Substitutions in a minibinder against bacterial GDP-mannose pyrophosphatase

Target, bacterial GDP-mannose pyrophosphatase: MPRKPQHPECLSRRLSYQGRKFGFEVATLRLPNGVEGELETIRHPGGAMAVPVAADGRFVLVRQYRFPMGEWLLEFPAGTVEAGEAPEGTIRRELEEETGFRAHHWDFLGDFPLTPGYSDEYIHAYLARELEPLDDPPAQDDDEDLETVLLTGEELMAAARAGEADAKTLGGYLLVRGRLG

Starting binder: RRREFTYDGEWPNPRRRRYRDADEGFPASIDIEMDDGVIEISGNITEAAFRELARVAMELIEDESLSDEEFADRLEAFVDSSEDLAGPYRYVRR

Predicted structure:
């Protein structure tokens, strides 16, 4: 009979750094062979994202500068879950702040880990429809300068093949396919 | 580094964040080792409170000018002022 798979057991975590969002830790693990090992990990508060769909069927994305990449990427709107906030509340607020649209209809699409090789970051994704452009949108954060971009699914996929879209955006698009009538 | 923050506990499952209250806690056991002793904090703590405690503690750890007594006094003052921390604070000197 096949053996059951085994996984490491966490023995302790040593905190190397704690910021507002990220906790950088080194976990001491007991590996399946009984030897101790270490794994660098990043503790994350969680993310929420919207897949906003305009009345004409185009998706609303943002172009966002990502300092770790040194590049502008096309992304669905997203934000970090704040203290005392459920993911749904986070993304309703972030959509308005990042795109200047308010959505009047929301459905949960799904959720997924983003970078499980080193972080517990989890993305909670929502379909946003019945979009209303705001006359006086909330201000963006001081360190953000976001451009709103409307794309068809074909244009989004072309940008993705060119390496211009990030992974959570592809995940959101995958989850919304077949949901739109 | 003179002081070291370690902890154990079963961190909340991120998949279930949509289904739990933001103020739901998890059991944690935190040890901060110092030259002259150890500070032990254990009990239920929320994710947000843990991040705040960890941020304060790591700032103090990075301040190498603090004596162990000064470090412990400042950390205790923070813990005493926090309504979100659960469980006993115990400073064990050697």
């Amino acid at each position: 009979m096949p053996r059951k798979p085994q996984h490491p057991e966490c023995l302790s975590r040593r905190l190397s750094y704690q910021g507002r969002k990220f906790g950088f830790e080194v976990a001491t693990l007991r590996l399946p062979n009984g030897v101790e090992g270490e794994l660098e990990t990043i503790r994350h508060p969680g993310g929420a994202m919207a897949v906003p769909v305009a009345a004409d069927g185009r998706f609303v994305l943002v172009r966002q500068y990502r300092f770790p990449m040194g590049e502008w990427l096309l992304e669905f709107p997203a934000g970090t879950v704040e203290a005392g906030e459920a993911p749904e509340g986070t993304i309703r607020r972030e959509l308005e702040e990042e795109t200047g649209f308010r959505a009047h209809h929301w459905d949960f699409l799904g959720d997924f880990p983003l970078t499980p090789g080193y972080s517990d970051e989890y993305i909670h994704a929502y379909l946003a429809r019945e979009l209303e452009p705001l006359d006086d949108p909330p201000a963006q954060d001081d360190d953000e300068d976001l451009e709103t971009v409307l794309l068809t699914g074909e244009e989004l996929m072309a940008a993705a093949r060119a390496g211009e879209a990030d992974a959570k955006t592809l995940g959101g698009y995958l989850l919304v396919r077949g949901r739109l009538g | 580094r003179r002081r070291e923050f370690t902890y154990d506990g079963e961190w909340p499952n991120p998949r279930r964040r949509r289904y739990r209250d933001a103020d739901e806690g998890f059991p944690a056991s935190i040890d901060i080792e110092m030259d002259d002793g150890v500070i032990e904090i254990s009990g239920n703590i929320t994710e947000a409170a843990f991040r705040e405690l960890a941020r304060v503690a790591m700032e103090l750890i990075e301040d190498e000018s603090l004596s162990d007594e000064e470090f412990a006094d400042r950390l205790e003052a923070f813990v005493d002022s926090s309504e979100d921390l659960a469980g006993p604070y115990r400073y064990v000197r050697r």

Every structure and outcome here came from comparing computer predictions, not from measurement.

The first variant of the binder was R17Y+A22L. R17, in the first helix, hydrogen-bonded to the backbone of target P45 and lay against P87, while loop residue A22 touched target G84. The result was a predicted loss against the starting design, which remained the reference. Y17 kept the P87 contact without the hydrogen bond, and L22 met target A86 instead of G84. Binder R1 and R51 also lost contacts with target S16 and Q18, respectively. Arginine's long reach to a backbone carbonyl may have been missed.

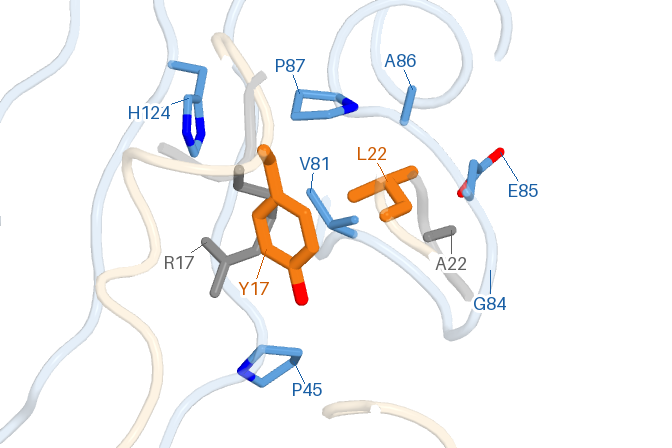
R17Y+A22L near target P45, G84, A86 and P87, with old side chains gray, new ones orange and target residues blue. These views use one predicted model apiece and draw its polar contacts as dashes; the discussion ignores those that don't recur across predictions.

A22P+A54G changed the same loop alanine beside target G84, along with a second-helix alanine that rested on target Q18. This variant was a better predicted binder and became the reference. P22 stayed against G84, G54 only grazed target L15 and Q18, and binder R1 lost its hydrogen bond to S16. Proline may have stiffened the loop, or glycine may have let the helix settle closer, but their effects were not separated.

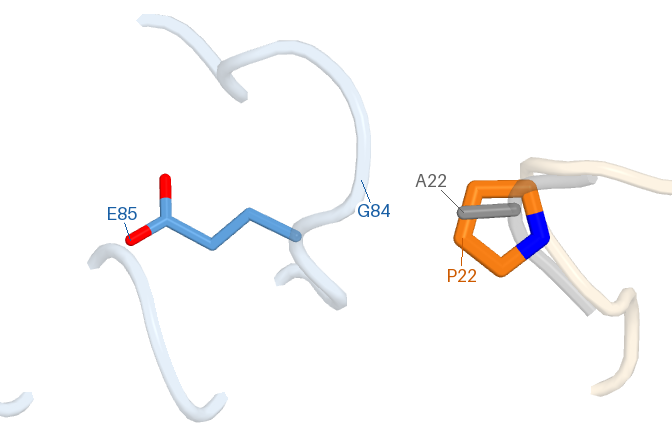
A22P beside target G84 and E85.

In W11Y+G87D, both positions lay in loops: W11 leaned on target R43, and G87 had no lasting target contact. The pair was predicted to weaken binding. Y11 still met R43, and D87 stayed off the interface. The smaller ring may have covered the arginine less well, or the other loop may have needed glycine's flexibility.

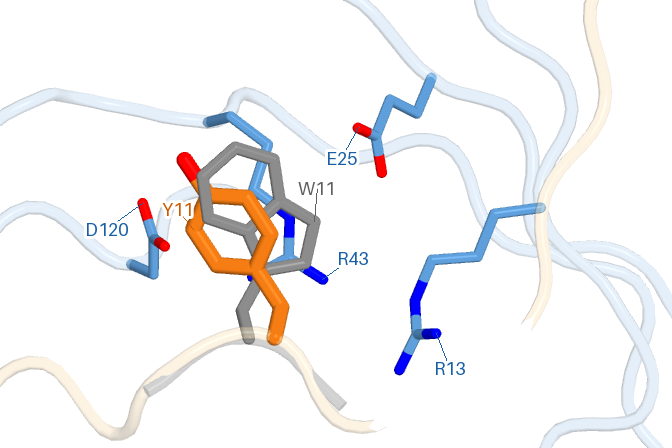
W11Y with target R13, E25, R43 and D120.

T6V+V79L combined a first-strand position that contacted target R14 with a third-helix position away from the interface. Predicted binding was essentially unchanged, and the reference was kept. V6 only brushed target S12, R13 and R14, and L79 made no stable contact. Valine resembles threonine in shape and also suits a strand, which may explain the tolerance.

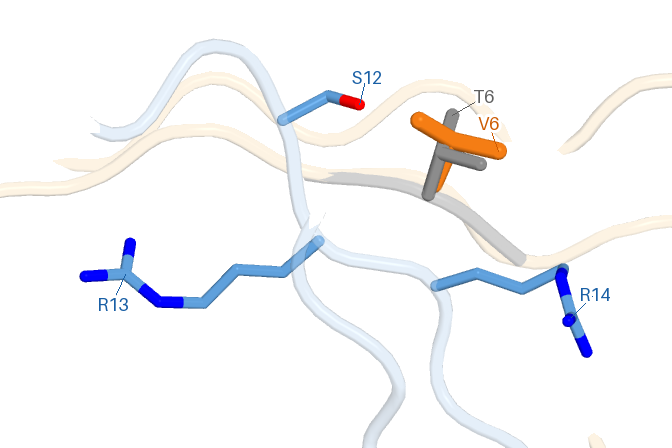
T6V alongside target S12, R13 and R14.

T6V+S82D again replaced the threonine next to target R14, this time with a loop serine that did not engage the target. The predicted effect was neutral, so neither substitution was carried forward. V6 again skimmed the target strand, and D82 stayed clear. Together, these variants suggested that the T6 hydroxyl contributed little.

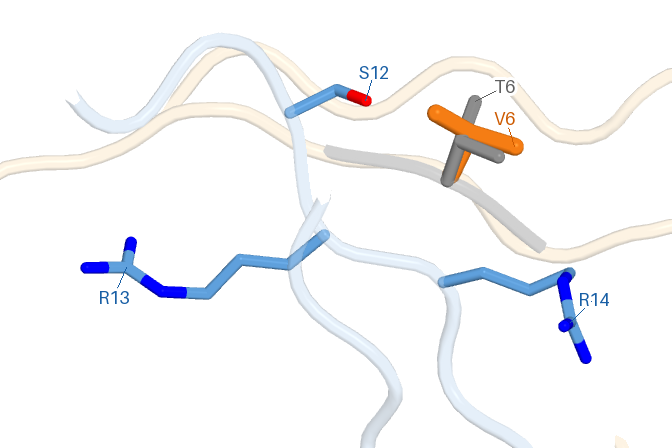
T6V, from T6V+S82D, near target S12, R13 and R14.

Next came Y7F+R55P. Strand residue Y7 paired its backbone with target R13, lay against R13 and E25, and hydrogen-bonded to E25. R55, in the second helix, touched target Q18 and G19. A large predicted loss followed, and the binder could not be placed reliably. Phenylalanine lacks the hydroxyl that can bond to E25, and proline tends to break helices, so either could have been responsible.

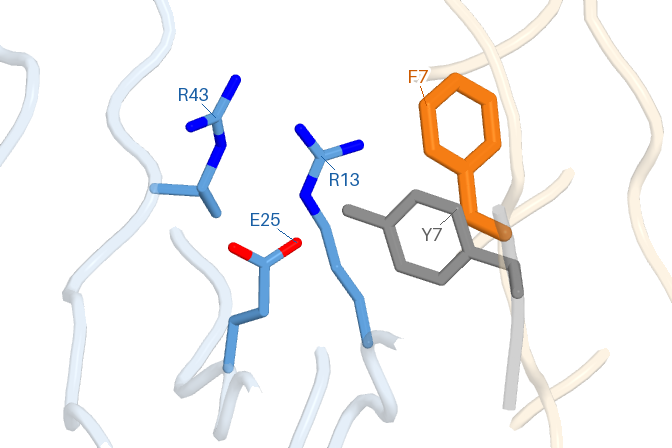
Y7F among target R13, E25 and R43.

F5E+R18L altered a strand residue that paired with and rested on target L15, and a first-helix arginine lying against target F108 and H124. This was a much poorer predicted binder, with no dependable binding arrangement. Glutamate would put a charge against a hydrophobic leucine, while the shorter L18 might not reach the target's rings.

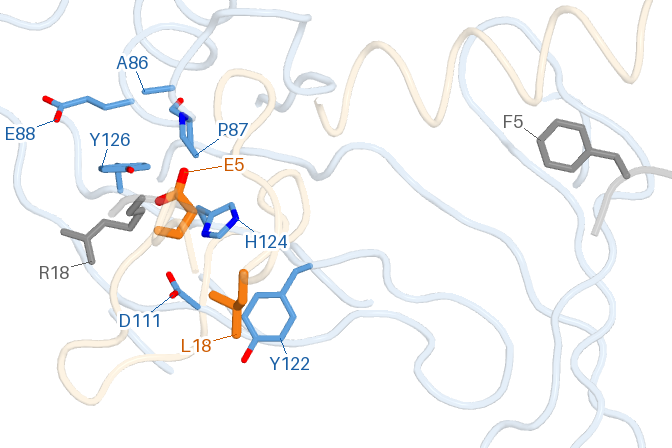
F5E+R18L laid onto the reference pose, with target residues including P87, D111, Y122 and H124.

In R1W+P14Y, the terminal R1 sat against target R14 despite their like charges, and P14, in the first helix, contacted target Y122. The variant showed a predicted loss. Neither new aromatic residue held a target contact. Binder R17 also left target P45 and P87, with binder R20 taking over the hydrogen bond to P45. Replacing the compact proline may have shifted the helix.

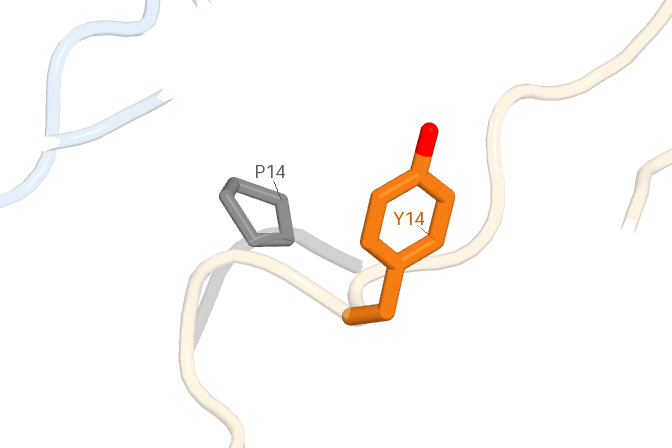
P14Y, with the old binder laid onto the new pose and no target residue near enough to draw.

E4D+R17M involved strand residue E4, which touched target R14, and R17, which in this reference contacted target V81 and P87 and hydrogen-bonded to H124 and the P45 backbone. The substitutions were predicted to weaken binding sharply, and the modelled placement was uncertain. Methionine cannot donate arginine's hydrogen bonds, consistent with the R17Y variant, although aspartate's shorter reach may also have mattered.

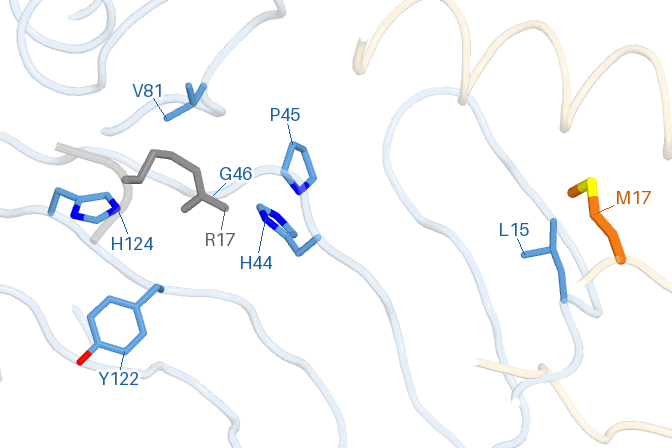
R17M laid onto the reference pose, near target P45, V81, Y122 and H124.

G9I+W11S changed the loop after the first strand, where the G9 backbone hydrogen-bonded to target R13 and W11 covered target R43. The predicted loss was large, and no convincing complex emerged. Branched isoleucine may have distorted the turn, and serine offers no broad face for an arginine to lie on.

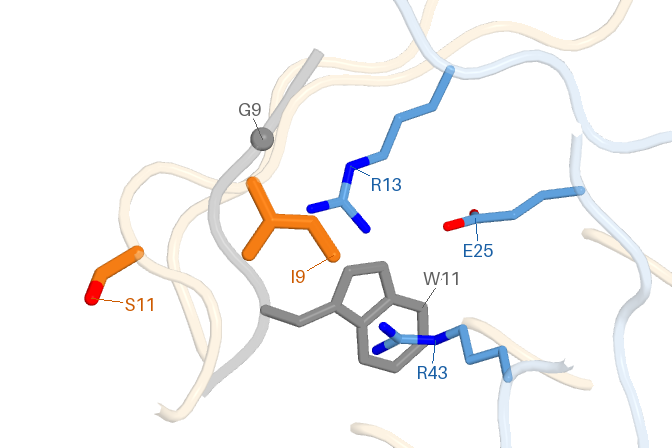
G9I+W11S by target R13, E25 and R43.

P22Q+G54L revisited the proline on target G84 and the glycine that grazed target L15 and Q18. It was a far poorer predicted binder, without a trustworthy position on the target. Leucine may have been too bulky for the gap beneath the helix, and glutamine may have loosened the loop.

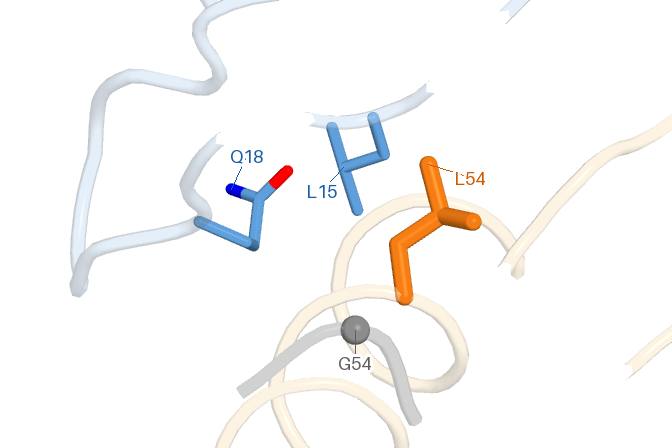
G54L facing target L15 and Q18.

F5W+R15K replaced the phenylalanine paired with target L15 and a first-helix arginine resting on target Y122. The outcome was a predicted loss. W5 and K15 kept those interactions, binder E4 gained a salt bridge to target R14, and binder A48 and R51 reached target A83 and P45, respectively. The contacts did not explain the result.

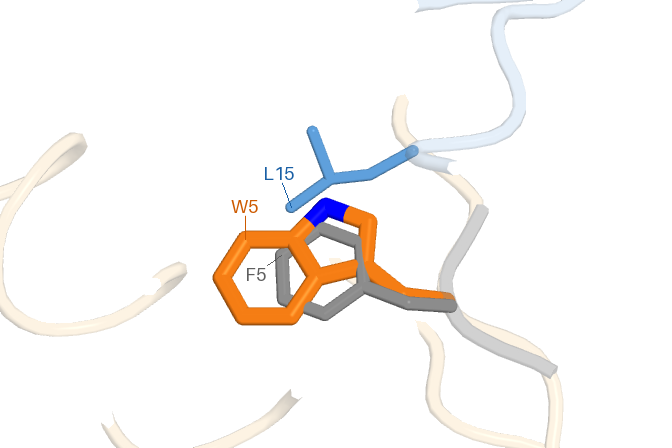
F5W against target L15.

Y7F+R17G changed the tyrosine hydrogen-bonded to target E25 and the arginine bonded to target P45 and H124. Binding was predicted to weaken greatly, and the complex could not be modelled with confidence. Both side chains lost their hydrogen-bonding groups, and glycine may also have destabilized the helix. The outcome matched earlier variants at these positions without isolating either.

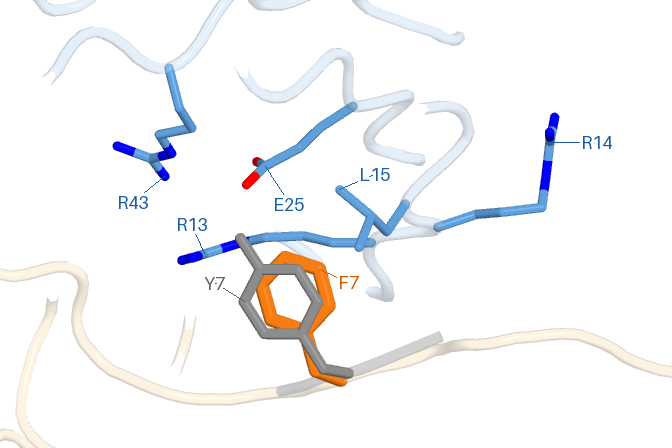
Y7F, from Y7F+R17G, with target R13, R14, L15, E25 and R43.

A28V+Y89F lay in the binder's second and fourth strands, where neither residue had a persistent target contact. This variant brought a predicted gain and became the reference. V28 and F89 stayed off the interface too, but binder A48 now touched target A83, and binder R51 touched P45. Those contacts had also appeared with F5W+R15K, so they alone could not account for the gain. The more hydrophobic side chains may have firmed up the binder's fold.

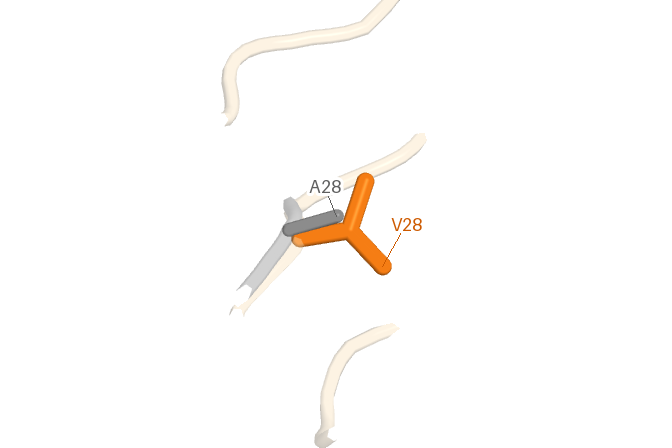
A28V, with no target residue close enough to be drawn.

In R1E+G54S, R1 had no regular target contact in the new reference, and G54 lightly met target L15 and Q18. The variant was predicted to weaken binding. E1 stayed free and S54 pressed on Q18. Binder Y7 gained a hydrogen bond to target R43, while binder R15 lost one to Y122. Even a small side chain at position 54 may have nudged the binder, though the charge reversal could also have contributed.

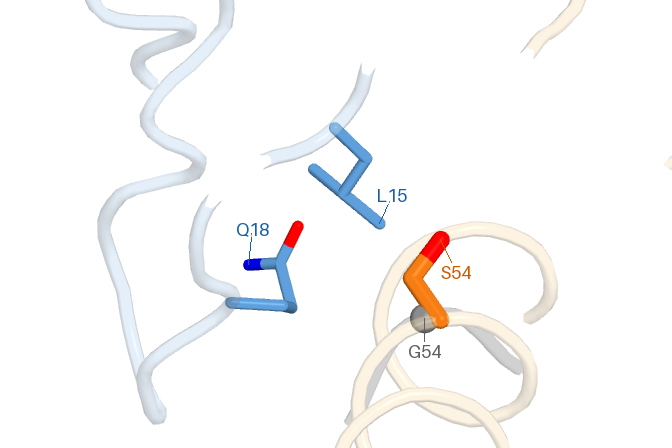
G54S next to target L15 and Q18.

The best predicted binder overall carried A22P+A28V+A54G+Y89F and had a confidently modelled interface.

Final binder: RRREFTYDGEWPNPRRRRYRDPDEGFPVSIDIEMDDGVIEISGNITEAAFRELGRVAMELIEDESLSDEEFADRLEAFVDSSEDLAGPFRYVRR

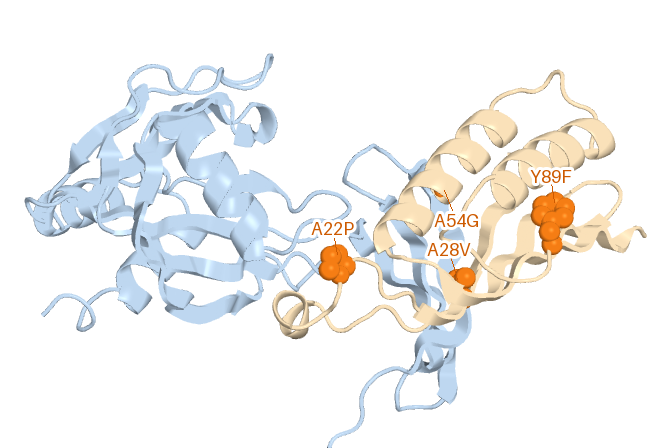
The final complex, with the target pale blue, the binder pale orange and side chains that differ from the start as orange spheres.

For this target, the predictions favored a binder strand paired with target R13 and L15, carrying phenylalanine at position 5 against L15 and tyrosine at 7 to hydrogen-bond with E25. Position 6 accepted threonine or valine, and binder E4 formed a salt bridge with target R14. The following loop did best with glycine at 9 and a broad aromatic at 11 over target R43. In the first helix, the favored residues were P14 and R15 on target Y122, R17 reaching the P45 backbone, and R18 on F108 and H124. Binder R51 and M58 covered the target around Q18 and L15.

The predictions also favored proline at 22 with glycine at 54, and valine at 28 with phenylalanine at 89. Because substitutions came in pairs, individual roles remained inferences. The changes to avoid, on this computed evidence, were removing the hydrogen-bonding groups of Y7 or R17, putting charge at 5, shrinking W11, and adding bulk at 9, 14 or 54 or proline at 55.